# Nanobody substitutions against a DUF4160 domain-containing protein

The target is a DUF4160 domain-containing protein from Pseudomonadota.

Target sequence: MVTTARFDDVRVVIYSNDHRPCHVHVMNWEHEAVFHLRCPEGPPQLRINYGFTYRRLKLLCALLTEDLAYQCQQWKEIHGDFD

Starting nanobody, numbered sequentially along the chain: DVQLVESGGGLVQPGGSLRLSCAYSGSTYYIQFMDWYRQAPGKERELVAGIIFPEDPSADSTNYADSVKGRFTISRDSAKNTVYLQMNSLKPEDTAVYYCNALDLGPGSVSDYWGQGTQVTVSS

Modelled complex:
Amino acid sequence: MVTTARFDDVRVVIYSNDHRPCHVHVMNWEHEAVFHLRCPEGPPQLRINYGFTYRRLKLLCALLTEDLAYQCQQWKEIHGDFD
Amino acid sequence: DVQLVESGGGLVQPGGSLRLSCAYSGSTYYIQFMDWYRQAPGKERELVAGIIFPEDPSADSTNYADSVKGRFTISRDSAKNTVYLQMNSLKPEDTAVYYCNALDLGPGSVSDYWGQGTQVTVSS
């Protein structure tokens, strides 16, 4: 697994043994969400949520949107292409 | 550009119901969150309900202020590009201007869009 970003208590993670399409896991010790990045242009779209509040999901999606180019490049370096 | 137009406000007696509509149009591809806010006279604007457009519909996609839980329901008709707020069991304290909001997650920028507002008045 590769940690691609940190926001407060949250890590953004790409698993090297995971499958397409391009996505990230956003997690802390208690909660996890998965966003389909929809590289290269986005927008990131919530795939599944384990425990994050609506307000946190909104913030996380906005942060991923602002960091999208980097997140997509990290996915491509690990997996070769987006889909 | 995104345009939001609210409708469905009006005068209703306590215990009554209204359905608000928010029609969204324009460059809507990047909208992933739509919310209803309200502002009563002399009060701060507050979030009433929100909806996320998730890839998997099994994800928890709706949110409500505690004061409206069980009485209000947010929903979406994607074929009509419209978000609704069904308001049941209305109380005088629900009197406010209701605003639709969309969060645009465009490439390299994040922006809010707001409608003009629609008045809801609950009075005996």

All structures and changes in binding described here are computed, not measured.

## CDR1 and CDR3

Trial 1. Is L103I, in the binder's CDR3, enhancing, neutral or detrimental to affinity?

Result: Detrimental, as predicted against the starting design. Binder Leu103 rests against Lys58 on the target's helix, whereas isoleucine hardly reaches it. Binder Leu105 and Val110 also lose helix contacts, so branching nearer the backbone may unsettle the loop.

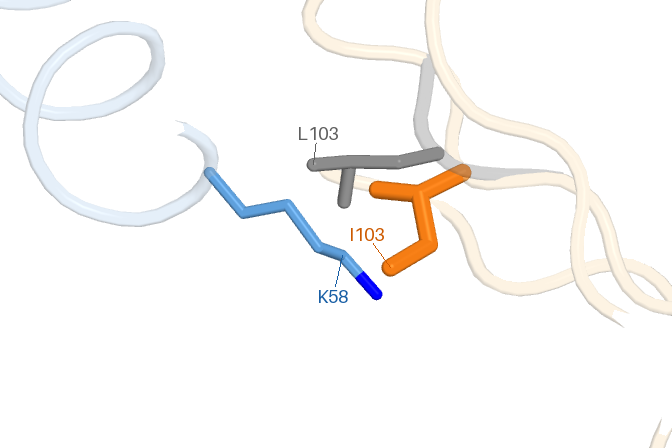
L103I beside target Lys58, with the old side chain in gray, the new one in orange and the target in blue. These views use one predicted model apiece and draw its polar contacts as dashes; the text counts only contacts that most of the models share.

Trial 2. How does Y30E, in CDR1, alter the interaction with the target?

Result: The predicted interaction is enhanced, and this design becomes the incumbent. Glutamate keeps the tyrosine's contact with target Pro43 and adds a salt bridge to target Arg38, a plausible source of the gain. Binder Gln32 and Asn101 also gain hydrogen bonds, to the target's Pro44 backbone and Lys58 respectively.

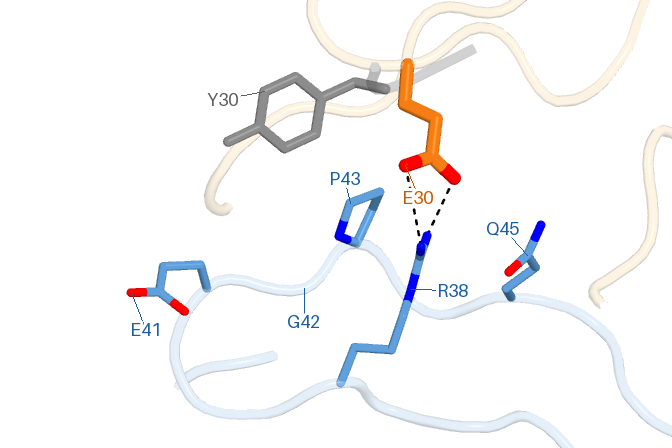
Y30E with target Arg38, Pro43 and Gln45.

Trial 3. Compared with the incumbent, does E30S+G108H improve binding?

Result: No, predicted binding declines. Binder Ser30 still touches target Pro43 but has no charge to pair with Arg38. In CDR3, Gly108 grazes target Thr65 and Glu66, while histidine finds no lasting contact. The missing salt bridge is a likely cost, though the substitutions are not tested separately.

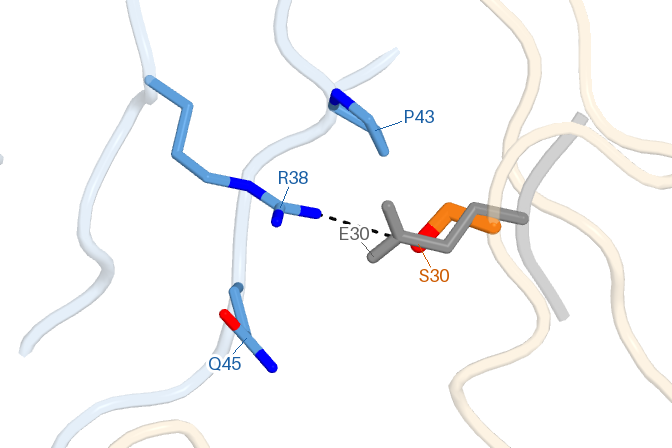
E30S with target Arg38, Pro43 and Gln45.

Trial 4. Does the CDR1 variant Y29R enhance binding?

Result: No, it reduces computed binding. Binder Tyr29 has no stable target contact in the incumbent, and arginine only brushes the target's loop from Glu41 to Pro43. These contacts do not explain the decline.

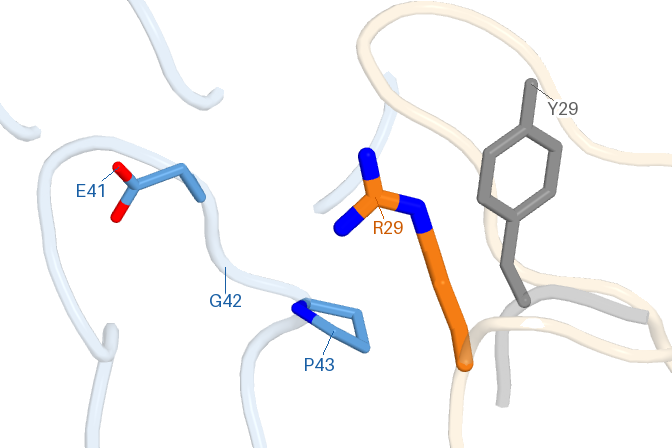
Y29R with target Glu41, Gly42 and Pro43.

Trial 5. Does E30Y+V110A damage the interface?

Result: Yes, binding is expected to suffer. Restoring binder Tyr30 removes the salt bridge to target Arg38 and the hydrogen bonds gained in trial 2. In CDR3, Val110 lies against target Ala62, Thr65 and Glu66, while the smaller alanine reaches only Ala62. Trial 2 suggests that the reversal is enough to hurt, leaving the effect of V110A uncertain.

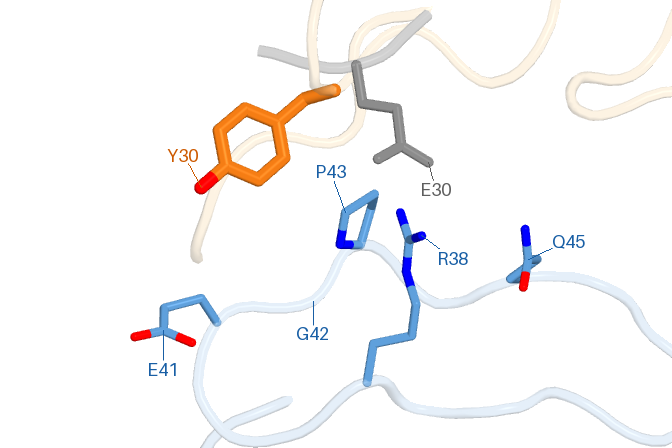
E30Y with target Arg38, Pro43 and Gln45.

## CDR2 and the target's strands

Trial 6. Is the effect of P54A on affinity enhancing, neutral or detrimental?

Result: Enhancing in the prediction, so P54A joins Y30E in the incumbent. Binder Pro54 makes a backbone hydrogen bond to target Gln45, whereas alanine settles against target Leu46. Binder Ile52 gains contact with target Lys58, although binder Phe33 loses target Tyr54 and Leu57. Removing the proline ring may let CDR2 fit the strand more comfortably.

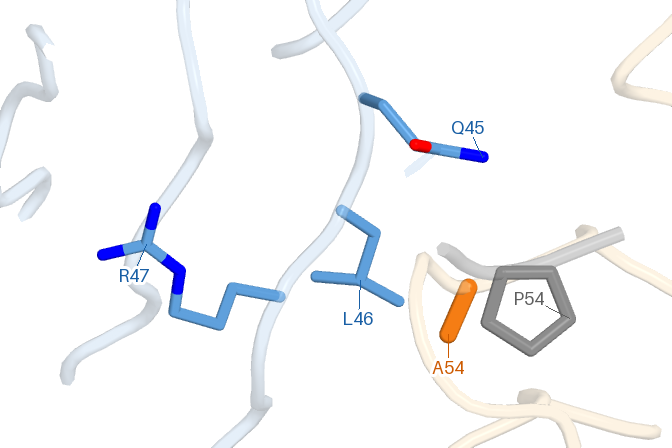
P54A with target Gln45, Leu46 and Arg47.

Trial 7. What does E55I do to the interaction?

Result: It leaves the modelled interaction about the same, and the incumbent stays. Binder Glu55 forms a hydrogen bond with target His36 and a salt bridge with Arg47. Isoleucine gives up both, but lies against those residues and keeps the backbone hydrogen bond to target Leu46. Nonpolar contact may make up for the lost polar bonds.

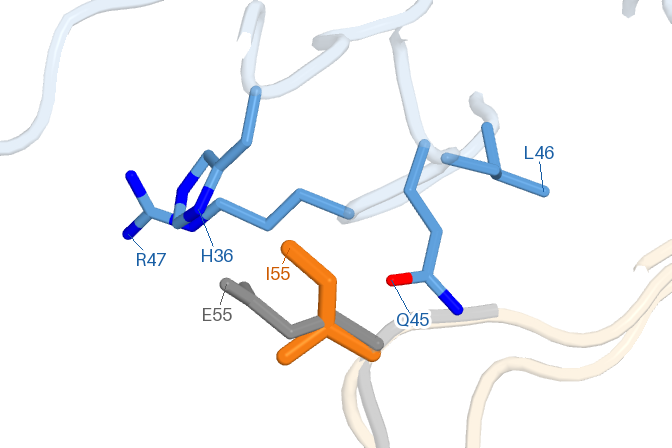
E55I with target His36, Gln45, Leu46 and Arg47.

Trial 8. Does the A59I version bind better than the incumbent?

Result: No, predicted binding declines sharply. Binder Ala59 sits at the fringe of target Leu46 and Arg47, and isoleucine merely skims Arg47. Contacts also rearrange in CDR3, where Leu105 trades target Ala62 for Pro43. The extra bulk may disturb how the binder sits, but the local contacts do not account for so large a loss.

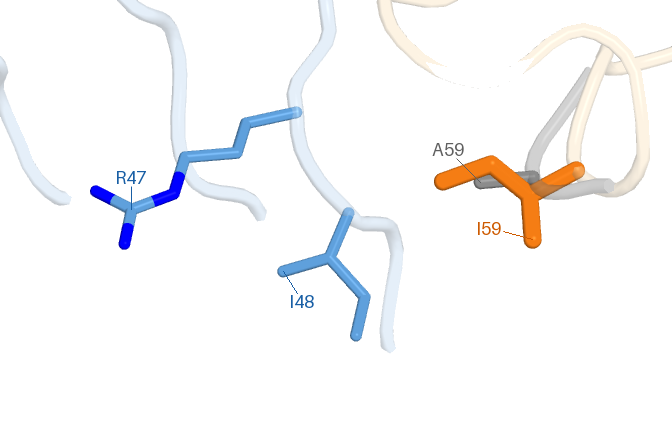
A59I with target Arg47 and Ile48.

Trial 9. Does Y29R+E55S enhance binding?

Result: Yes, it enhances predicted binding, and both substitutions enter the incumbent. Binder Ser55 loses the salt bridge to target Arg47 but keeps the hydrogen bonds to His36 and the Leu46 backbone, so a small polar side chain seems sufficient. Neither tyrosine nor arginine at binder position 29 holds a target contact. Because Y29R alone fares worse in trial 4, serine is the likelier contributor, but that comparison predates P54A and E55S is not tested alone.

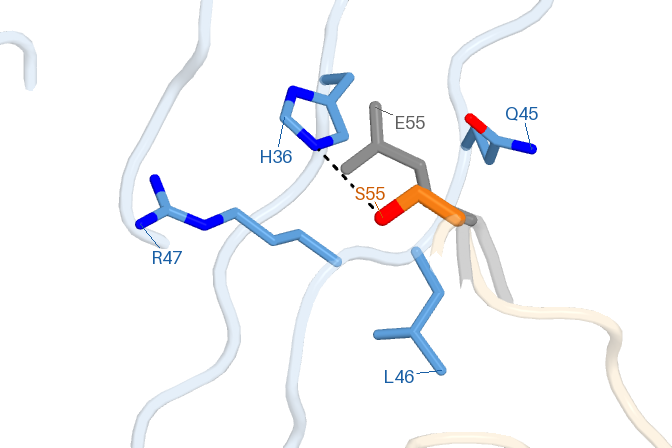
E55S with target His36, Gln45, Leu46 and Arg47.

Trial 10. Is the interface harmed by S55D+P107S?

Result: Yes, modelled binding suffers. Like serine, binder Asp55 bonds to target His36 and the Leu46 backbone. In CDR3, Ser107 loses the proline's faint contact with target Thr65 and Glu66, and the backbone hydrogen bond from binder Gly108 to Glu66 disappears. Proline may hold that turn in shape, though either substitution could be responsible.

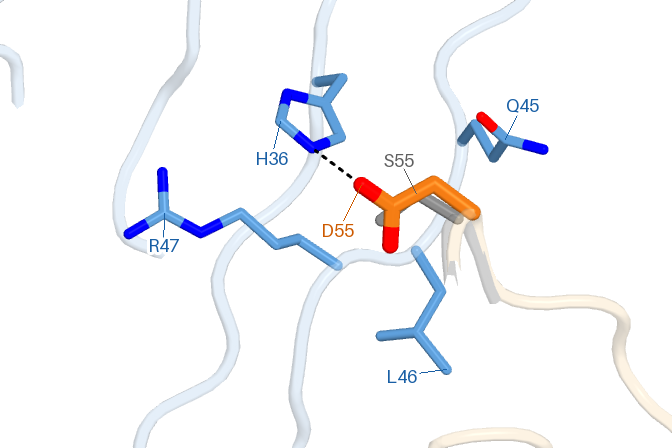
S55D with target His36, Gln45, Leu46 and Arg47.

## The target's helix and neighbouring loop

Trial 11. Would you class Q32V, in CDR1, as enhancing, neutral or detrimental?

Result: Detrimental to predicted affinity. Binder Gln32 forms a hydrogen bond with the backbone of target Pro44 and leans on Gln45. Valine is shorter, has no side-chain hydrogen-bonding group and makes only glancing contacts, which probably explains the loss.

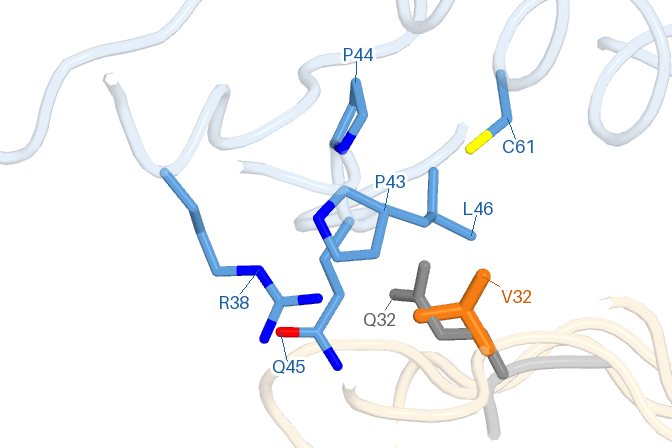
Q32V with target Arg38, Pro43, Pro44, Gln45 and Cys61.

Trial 12. How does G50Q, in CDR2, change the interaction?

Result: The computed interaction is greatly diminished. Binder Gly50 scarcely meets target Tyr54, while glutamine presses against it and forms a hydrogen bond. However, binder Asp35 loses its salt bridge to target Lys58, binder Ile51 its backbone hydrogen bond to Tyr54, and binder Ile52 its contact with target Leu46. The added side chain appears to crowd out a better arrangement.

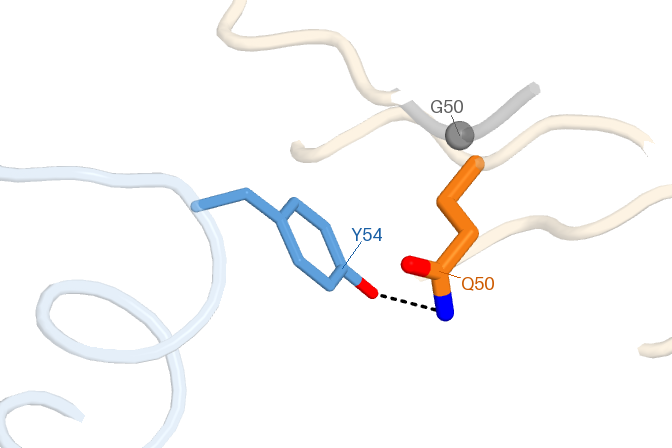
G50Q with target Tyr54.

Trial 13. Does G106R, in CDR3, improve on the incumbent?

Result: No, predicted binding is on a par, and the substitution is not kept. Arginine, like glycine, only grazes target Thr65 and Glu66, forming no salt bridge. New contacts from binder Arg29 to target Pro43 and from binder Glu30 to target Gln45 bring no clear benefit.

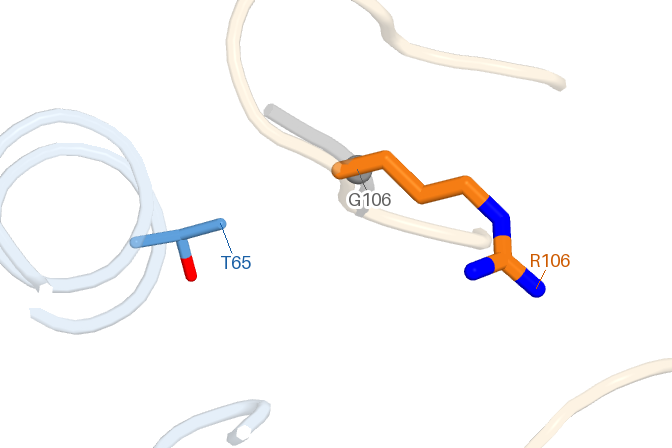
G106R with target Thr65.

Trial 14. Does the CDR1 variant E30Q+D35N strengthen binding?

Result: No, it reduces expected binding. Each acid becomes a neutral amide of similar size, removing the salt bridges from binder Glu30 to target Arg38 and from binder Asp35 to target Lys58. Asn35 keeps the hydrogen bond to target Tyr54, but binder Ile51 loses its own. Charge seems to matter, although the cost cannot be divided between the positions.

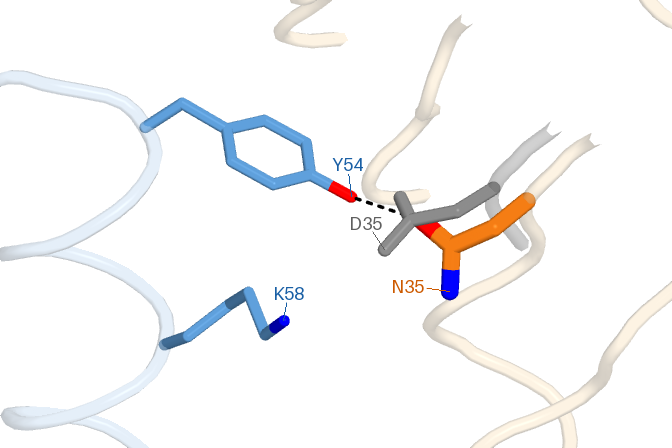
D35N with target Tyr54 and Lys58.

Trial 15. Does L105V, in CDR3, damage the interface?

Result: No, binding is predicted to hold, and the incumbent is unchanged. Binder Leu105 covers target Cys61 and Ala62, while valine meets Ala62 and Thr65. This stretch of helix appears to accept either hydrophobic side chain.

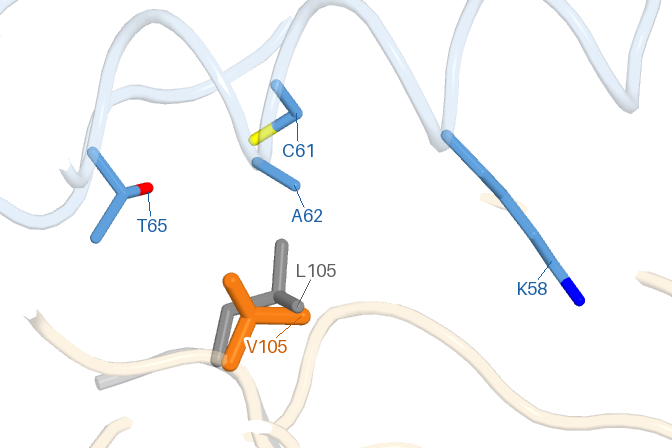
L105V with target Lys58, Cys61, Ala62 and Thr65.

Trial 16. Is D35S+I51L enhancing, neutral or detrimental?

Result: Detrimental to computed affinity. Binder Ser35 keeps a hydrogen bond to target Tyr54 but cannot form the salt bridge to Lys58, and binder Leu51 lacks the isoleucine's backbone bond to Tyr54. The binder shifts on the target, and its Ala54 and Ser55 lose their hold on target Leu46. New helix contacts from binder Phe33 and Met34 apparently do not compensate. Neither substitution can be blamed alone.

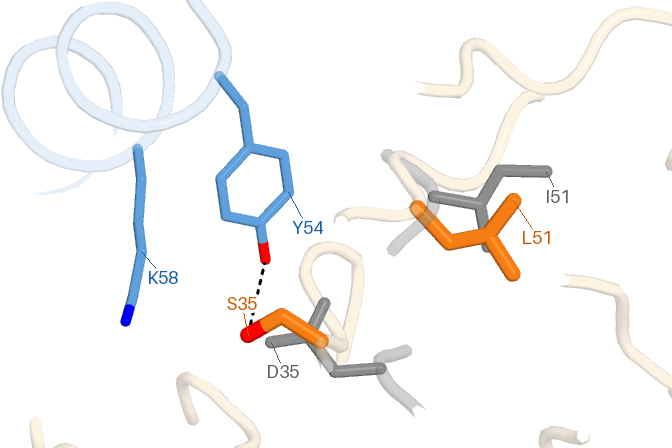
D35S+I51L with target Tyr54 and Lys58.

## The whole interface

The best design is the incumbent from trial 9, carrying Y29R+Y30E+P54A+E55S. It is predicted to bind far better than the starting nanobody, and its interface is modelled with confidence.

Final sequence: DVQLVESGGGLVQPGGSLRLSCAYSGSTREIQFMDWYRQAPGKERELVAGIIFASDPSADSTNYADSVKGRFTISRDSAKNTVYLQMNSLKPEDTAVYYCNALDLGPGSVSDYWGQGTQVTVSS

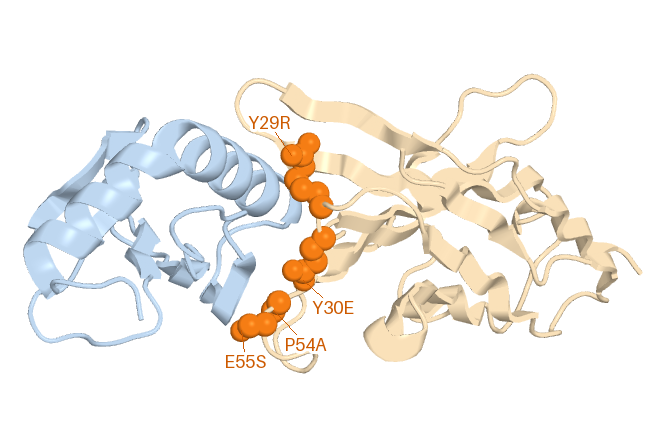
The final complex, with the target in pale blue, the binder in pale orange and the side chains that differ from the start as orange spheres.

The predictions favor acidic side chains opposite the target's Arg38 and Lys58, supplied by binder Glu30 and Asp35. The evidence is firmest at position 30, since Asp35 is only changed alongside other residues. At binder position 32 they favor glutamine, which reaches the backbone of target Pro44, over valine.

Along the target's strands, they favor alanine over proline at binder position 54. Binder position 55 keeps its backbone bond to target Leu46 with every side chain tried, and the best design uses a small serine that also bonds to target His36. A salt bridge to target Arg47 appears dispensable.

On the target's helix, the modelled interface rests on the binder's hydrophobic Phe33, Ile52 and Leu105, with valine tolerated at 105. Binder Asn63 touches target Tyr54, and the backbones of binder Ile51 and Gly108 bond to target Tyr54 and Glu66 respectively.

The predictions argue most strongly against added bulk at binder Gly50 and Ala59, where glutamine and isoleucine bring the largest losses. They also disfavor isoleucine at binder position 103 and neutralizing the CDR1 acids. A new contact is best judged together with the contacts it displaces.